# Mutating a minibinder against a DUF6292 protein

The target is a DUF6292 domain-containing protein from Pseudonocardiaceae.

Target sequence: MTVVVPLPTDQQAAVHLLHGYLTDVAAALGVGPESCTVDQDTPVSAYLALDTHLPTHPDRDLALLWDERTGWAAAVETHSGEDLIVVDHLDDPDLLPPPHRVARFVRTLHTEGPRHRDPRHHRTATTHAALARLLRRRPNPDLAPGRHAHPAGIAAAG

Starting binder: NNSGPRVRLSPIHRPSARLQRLLRQLKRALREAEASGDEEAAAELRELVDEFTAVGEAMFRAEAQ

Folding the sequences together gives this model.
Amino acid sequence: MTVVVPLPTDQQAAVHLLHGYLTDVAAALGVGPESCTVDQDTPVSAYLALDTHLPTHPDRDLALLWDERTGWAAAVETHSGEDLIVVDHLDDPDLLPPPHRVARFVRTLHTEGPRHRDPRHHRTATTHAALARLLRRRPNPDLAPGRHAHPAGIAAAG
Amino acid sequence: NNSGPRVRLSPIHRPSARLQRLLRQLKRALREAEASGDEEAAAELRELVDEFTAVGEAMFRAEAQ
Repeated sequence: MTVVVPLPTDQQAAVHLLHGYLTDVAAALGVGPESCTVDQDTPVSAYLALDTHLPTHPDRDLALLWDERTGWAAAVETHSGEDLIVVDHLDDPDLLPPPHRVARFVRTLHTEGPRHRDPRHHRTATTHAALARLLRRRPNPDLAPGRHAHPAGIAAAG
Repeated sequence: NNSGPRVRLSPIHRPSARLQRLLRQLKRALREAEASGDEEAAAELRELVDEFTAVGEAMFRAEAQ
């Protein structure tokens, strides 16, 4: 019988705040929360499925990956269901940029193609408390340009 | 330099990635049924898309606890 150990409040706070951030990023990209998952084991990571393809990879679905050590990356799905091919990293000084900057990254991938950049961030994985503090210090959401999907931009037409 | 590193998706992420692949396949089938005028298939596919979208939303919300 596994003993139930209370989870630290820092872990619950970090996971909760990260889910809120990912919901806002997904909305900026025109997908719903069903597209997101979080792996709360260290290093904390996230996966976000998109409903679009890069012109450079027309037969592979585009996804975003986030990792607390390296930040945002763009990847294309393989048909194995287990592997992705990383095609770029977001070059942003913020590990957790506002959702509109993540959306701009994706638009740039579509218009200019992936740049195959290395990660800008090389953080050591930290505690859930440190991640929660970073998430609490995110820029005010009123700085985001919009919280609705724009079909005129990078269309994820259904 | 068009190659990128392959990364293995975490076992935690794989179920969501598979659900999203299924959802994309269902959405494509729905568009095809609508384009061909197959309203019976389209109605069934809309229902499946809605159901699996709701499953994915519930999974994400459960993770947030």

All structures and binding outcomes here are computed predictions, not laboratory measurements.

## Variant 1

Problem: Tell me if mutating binder Ile12 to Pro and Ser16 to His compromises predicted binding. They touch target Asp39 and Thr37, respectively.

Solution: It doesn't; it strengthens it, and this becomes the running best. Pro12 still meets Asp39, while His16 hydrogen-bonds to the backbone of target Glu34 and Cys36 and rests against Tyr47. Its longer reach may help, though the mutations are not tested separately.

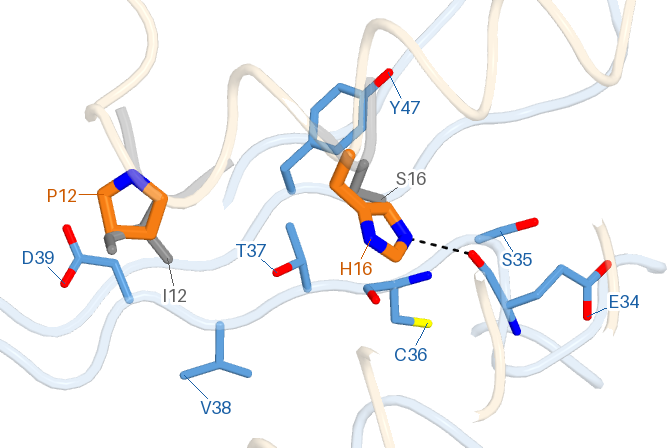
Ser16 to His and Ile12 to Pro near target Glu34, Cys36 and Asp39, with old side chains gray, new ones orange and target residues blue. Throughout, dashed lines are the polar contacts of just the one model drawn; the text goes by what most predictions agree on, which may be fewer bonds.

## Variant 2

Problem: If we swap in Arg14 to Ala, Ala17 to Ile, Arg24 to Met and Gln65 to Lys, does the modelled hold change? Arg14 touches target Glu82, Ala17 meets Tyr47, and Arg24 pairs with Asp61 and Glu77.

Solution: Yes, it loosens. Ala14 loses contact, and Met24 settles against target Ala49, Leu50 and Asp51. Nonpolar packing probably cannot replace the salt bridges.

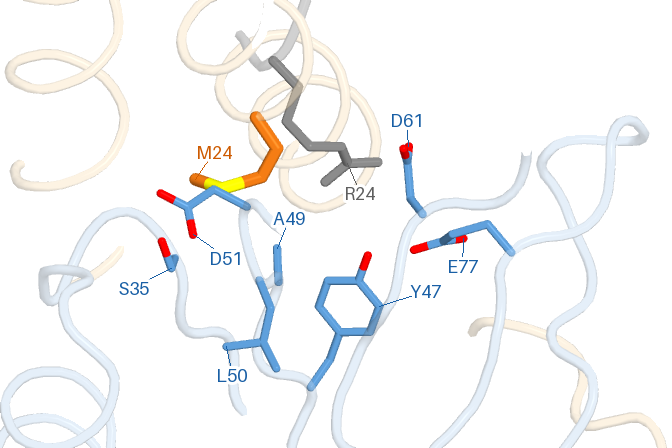
Arg24 to Met near target Ala49, Asp61 and Glu77.

## Variant 3

Problem: How would binding shift with Arg8 to Leu, Thr53 to Val, Glu63 to Thr and Ala64 to Val? Arg8 pairs with target Asp83, Thr53 touches Glu34, Glu63 hydrogen-bonds to His19, Thr37 and Val38, and Ala64 meets His19.

Solution: It is predicted to weaken greatly. Those bonds and the salt bridge disappear, as does the binder's backbone pairing with target Glu82, Leu84 and Val86. Losing that strand pairing may matter most.

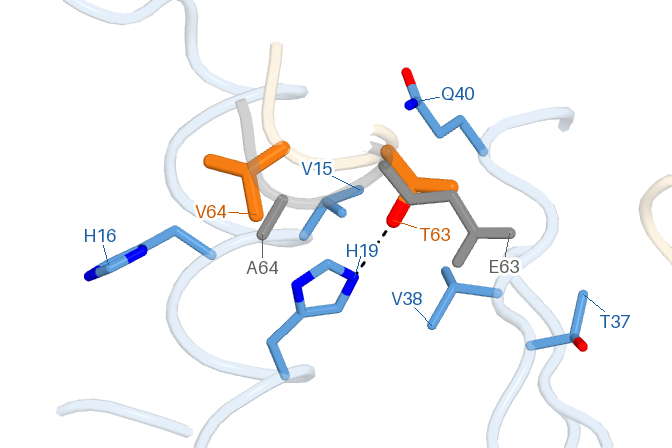
Glu63 to Thr and Ala64 to Val near target His16, His19 and Gln40.

## Variant 4

Problem: Tell me if Gly56 to Asp and Ala64 to Pro compromise predicted binding. In the binder's second helix, Gly56 grazes target Glu34 and Ala64 touches His19.

Solution: Yes, severely, and the binder's placement becomes uncertain. Aspartate might repel target Glu34, and proline might disrupt the helix, but no reliable contacts remain to check.

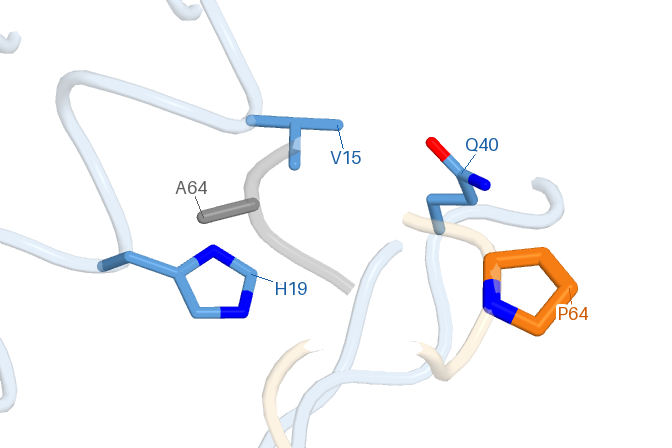
Ala64 to Pro, overlaid on the earlier design's pose, near target Val15, His19 and Gln40.

## Variant 5

Problem: With Asn2 to Ile, Ala17 to Val, Leu22 to Val and Glu63 to Ser, does the modelled hold differ? Asn2 touches target His57 and Ile85, Ala17 meets Tyr47, and Glu63 bonds to His19, Thr37 and Val38. Binder Leu22 has no lasting contact.

Solution: Yes, it holds better, and all these mutations carry forward. Ile2 adds target Arg60 and Val76, Val17 adds Gly81, and Ser63 keeps the Thr37 and Val38 bonds. Broader nonpolar packing plausibly contributes.

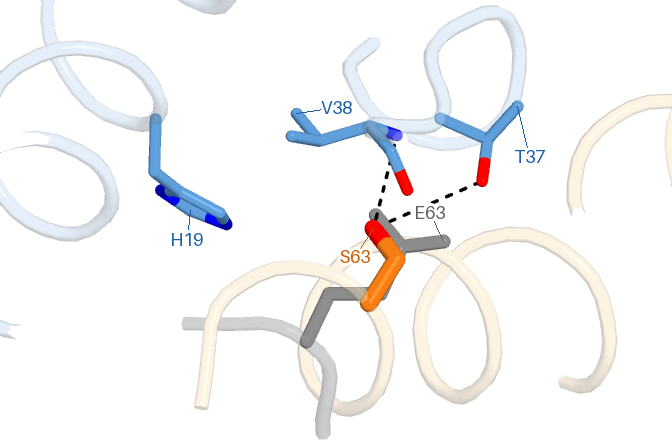
Glu63 to Ser near target His19, Thr37 and Val38.

## Variant 6

Problem: How would binding respond to Pro5 to Val, Gln20 to Trp, Thr53 to His and Ser63 to Tyr? Pro5 lies against target Val86, Gln20 and Thr53 contact Glu34, and Ser63 bonds to Thr37, Val38 and Gln40.

Solution: It is expected to weaken sharply. Tyr63 trades those bonds for contact with target Val15, and binder His16 loses Cys36 and Tyr47. The bulky rings at 20 and 63 may crowd the interface.

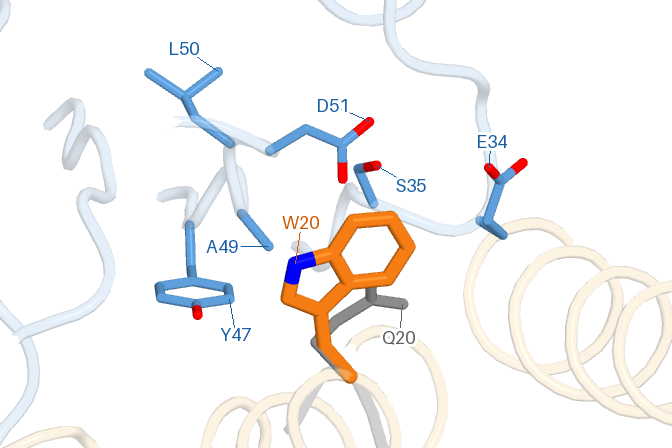
Gln20 to Trp near target Glu34, Ser35 and Ala49.

## Variant 7

Problem: Tell me if Arg24 to Tyr and Thr53 to His compromise predicted binding. Arg24 pairs with target Asp61 and Glu77, and Thr53 touches Glu34.

Solution: Yes, they do. Tyr24 hydrogen-bonds to target His53, and the binder's new His53 bonds to target Glu34. These probably fail to repay the lost salt bridges.

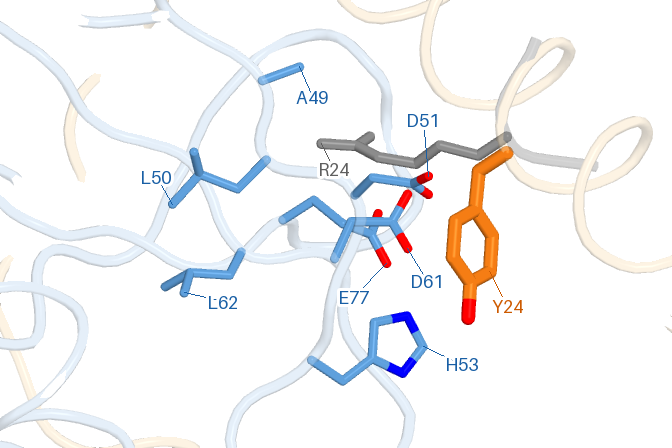
Arg24 to Tyr near target His53, Asp61 and Glu77.

## Variant 8

Problem: If we swap in Arg21 to Ala and Phe60 to Tyr, does the modelled hold change? Arg21 bonds to the backbone of target Thr78 and His79, while Phe60 nestles among His19, Leu22, Pro33, Cys36 and Thr37.

Solution: Not really, so the running best stays. Ala21 loses contact, while Tyr60 keeps most of the ring's packing and hydrogen-bonds to target His19 and Thr23. The effects may cancel, or both may be small.

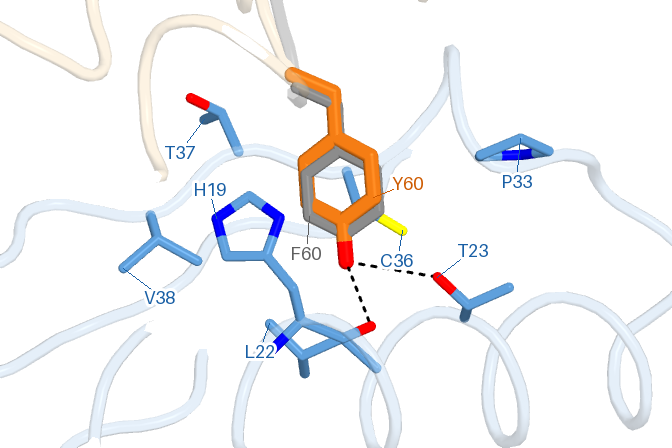
Phe60 to Tyr near target His19, Thr23 and Pro33.

## Variant 9

Problem: How would binding shift with Pro5 to Lys, Pro12 to Trp, Arg28 to Gln and Gln65 to Lys? The original residues contact target Val86, Asp39, Asp61 and Gln40, respectively.

Solution: It is predicted to weaken. Trp12 gains bonds to target Thr37 and Val38, but Lys5 keeps only its backbone bond to Val86, and Gln28 forms no salt bridge. Those losses may outweigh the gain.

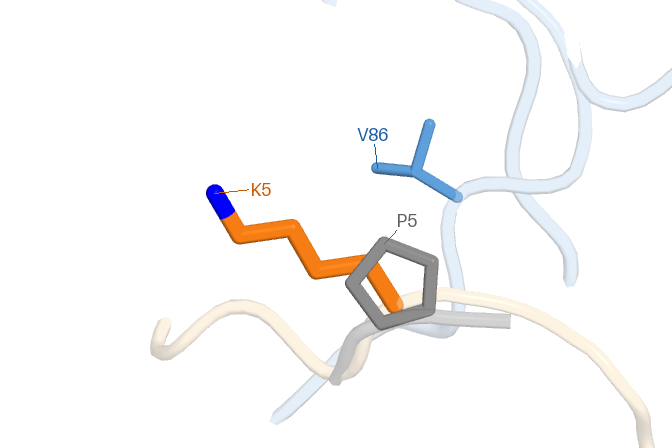
Pro5 to Lys beside target Val86.

## Variant 10

Problem: Tell me if Asn1 to Ser, Pro15 to Ala, Gln20 to Met and Arg61 to Glu compromise predicted binding. Gln20 contacts target Glu34 and Ala49, Arg61 brushes His19, and the others make no lasting contact.

Solution: They don't; they strengthen it, giving a new running best. Met20 lies against target Ser35 and Ala49, and Glu61 hydrogen-bonds to His19. Ala15 may also steady the binder's first helix, but no mutation can be credited alone.

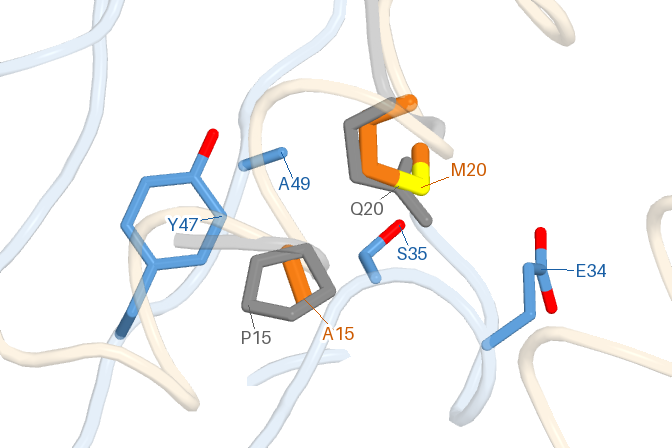
Gln20 to Met and Pro15 to Ala, with target Ser35, Tyr47 and Ala49.

## Variant 11

Problem: With Arg8 to Lys, Arg14 to Met, His16 to Tyr and Arg21 to Glu, does the modelled hold differ? Arg8 and Arg14 contact target Glu82, His16 bonds to Glu34 and Cys36, and Arg21 pairs with Glu77.

Solution: Yes, it is far weaker. Tyr16 keeps those bonds, but Lys8 loses the salt bridge and Glu21 puts a negative charge beside target Glu77. Repulsion is a likely contributor.

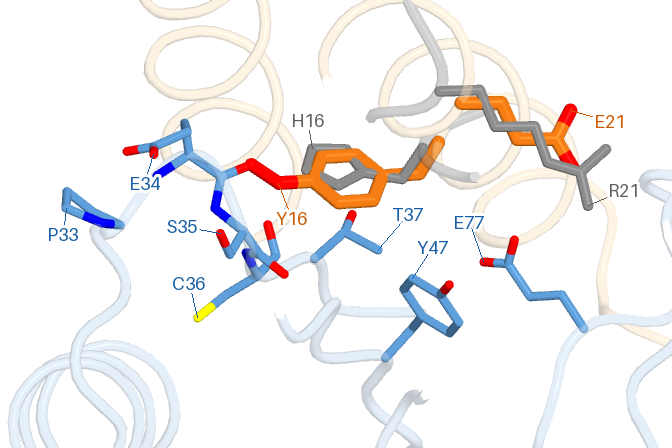
His16 to Tyr and Arg21 to Glu near target Glu34, Cys36 and Glu77.

## Variant 12

Problem: How would binding respond to Ile2 to Val, Arg24 to Ala, Glu57 to Pro and Glu61 to Asp? Ile2 reaches target Val76, Arg24 pairs with Asp61 and Glu77, Glu57 touches Glu34, and Glu61 bonds to His19.

Solution: It is expected to weaken greatly. Only position 57 keeps the contact named. The missing salt bridges and a proline within the binder's second helix are plausible causes.

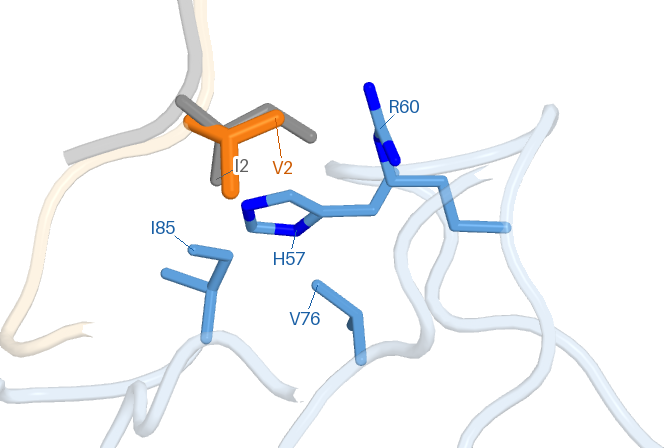
Ile2 to Val near target His57, Arg60, Val76 and Ile85.

## Variant 13

Problem: Tell me if His16 to Tyr and Met59 to Ala compromise predicted binding. His16 bonds to the backbone of target Glu34 and Cys36, and Met59 skims Thr37.

Solution: Yes, they weaken it. Tyr16 keeps those bonds and touches more of the target, while Ala59 loses contact and binder Ser63 loses its bond to target Thr37. The contacts offer no clear explanation.

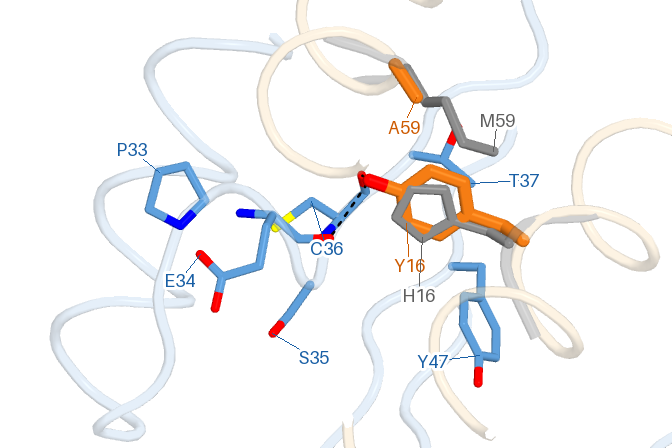
His16 to Tyr and Met59 to Ala near target Glu34, Cys36 and Thr37.

## Variant 14

Problem: If we swap in Arg6 to Asn, Arg14 to Leu, Val17 to Thr and Phe60 to Met, does the modelled hold change? Their partners include target Asp83, Glu82, Glu77 and Pro33, respectively.

Solution: Yes, it loosens greatly. Asn6 reduces a salt bridge to a hydrogen bond, Thr17 loses target Glu77, and Met60 loses Pro33. Removing both positive charge and an aromatic ring probably hurts.

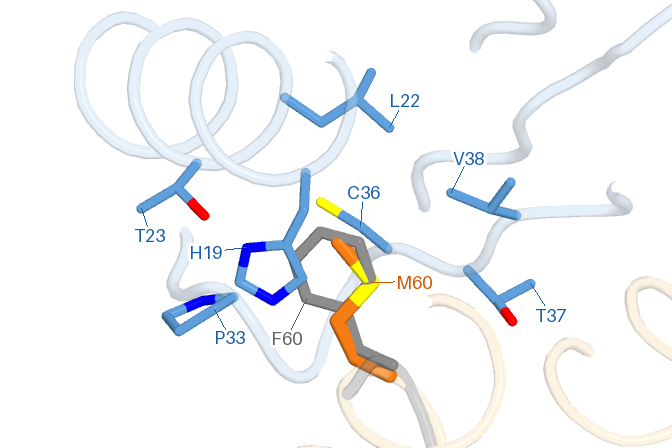
Phe60 to Met near target His19, Leu22, Pro33 and Cys36.

## Variant 15

Problem: How would binding shift with Val7 to Leu, His16 to Tyr, Met20 to Asn and Phe60 to Val? Val7 touches target Val86, His16 bonds to Glu34 and Cys36, Met20 meets Ser35 and Ala49, and Phe60 sits among His19, Leu22, Pro33 and Cys36.

Solution: It is predicted to fall steeply. Leu7 changes little, but Asn20 loses target Ser35, and Val60 loses Leu22, Pro33 and Cys36. Valine seems too small for this hydrophobic patch.

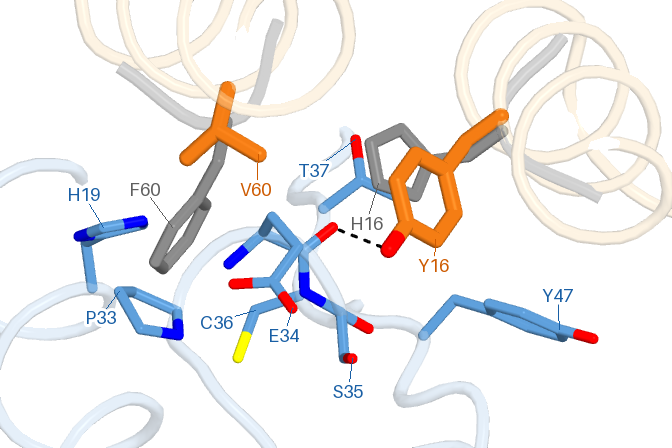
His16 to Tyr and Phe60 to Val near target His19, Pro33 and Glu34.

## Variant 16

Problem: Tell me if Gly4 to Ser and His13 to Asn compromise predicted binding. Gly4 grazes target Ile85 and Val86, while His13 bonds to Ser45 and touches Thr37 through Asp39, Ala46 and Tyr47.

Solution: Yes, it suffers. Asn13 contacts only target Thr37, suggesting that the ring is needed to span these strands. Binder Ile2 also loses most of its packing, perhaps through Ser4.

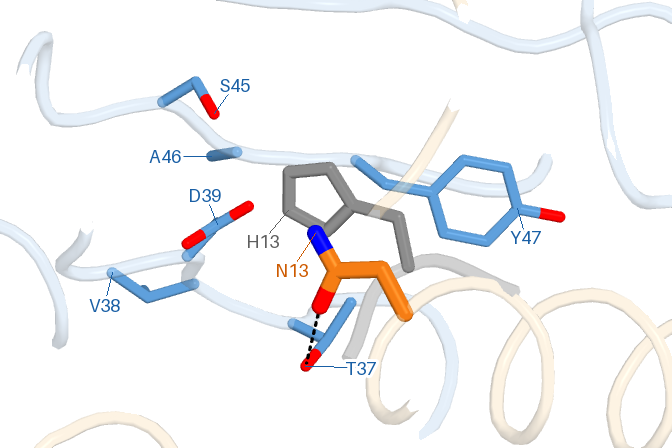
His13 to Asn near target Thr37, Ser45 and Tyr47.

## Variant 17

Problem: With Ile2 to Asn, His16 to Ser, Glu61 to Arg and Ser63 to Glu, does the modelled hold differ? Their partners include target Val76, Cys36, His19 and Thr37, respectively.

Solution: Yes, it slackens. Glu63 bonds to target His19, but Asn2 keeps only Ile85, Ser16 keeps only Thr37, and Arg61 loses contact. Restoring these starting residues probably undoes earlier gains.

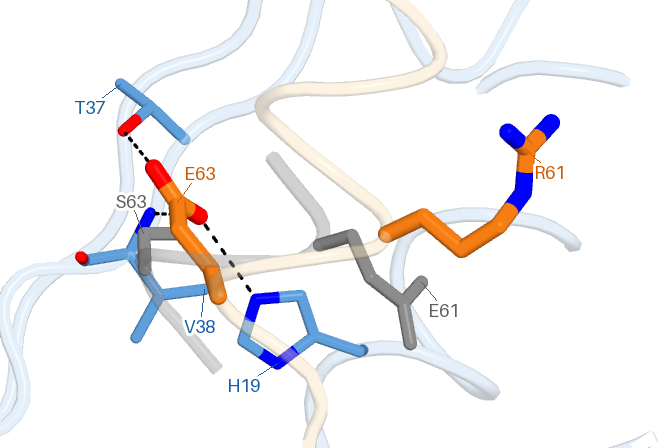
Ser63 to Glu and Glu61 to Arg near target His19, Thr37 and Val38.

## Variant 18

Problem: How would binding respond to Arg18 to Tyr and Glu61 to Asp? Arg18 pairs with target Glu82, and Glu61 bonds to His19.

Solution: It is predicted to stay about level, so the running best stands. Tyr18 bonds to the backbone of target Ser80 and touches Gly81, perhaps offsetting the lost salt bridge. The binder's Asp61 still reaches target His19.

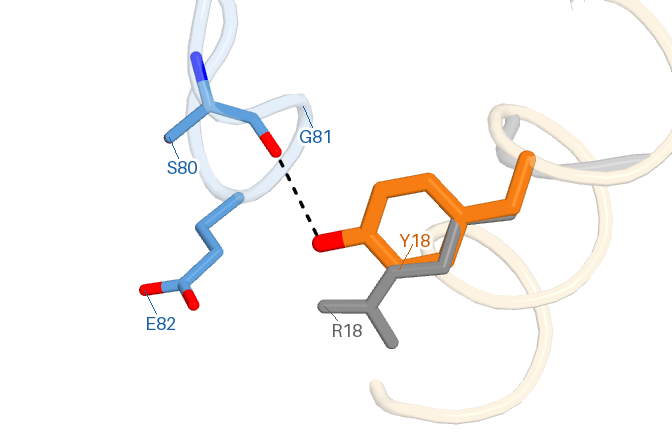
Arg18 to Tyr near target Ser80, Gly81 and Glu82.

## What this target wants

The best design is variant 10, which includes the mutations of variants 1 and 5 and is predicted to bind far better than the start.

Final binder: SISGPRVRLSPPHRAHVRLMRVLRQLKRALREAEASGDEEAAAELRELVDEFTAVGEAMFEASAQ

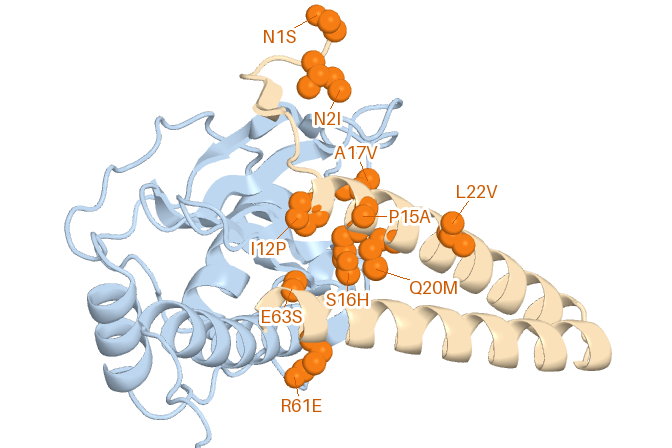
The final complex, with the target pale blue, the binder pale orange and side chains that differ from the start as orange spheres.

Because mutations come in groups, each preference is an inference. The predictions favor backbone pairing of binder residues 5, 7 and 9 with target Val86, Leu84 and Glu82, with Ile2 packed nearby. They favor binder arginines facing target Asp61, Glu77, Glu82 and Asp83, especially Arg24.

In the binder's first helix, they favor His13 and His16 across the target strands bearing Thr37 and Tyr47, followed by nonpolar Val17 and Met20. In the second, they favor an aromatic ring at 60, an acid at 61 for target His19, and a small serine at 63.

They disfavor proline in the second helix, an acid at 21, tyrosine at 16, very bulky residues at 20 and 63, and losing the positive charge at 24.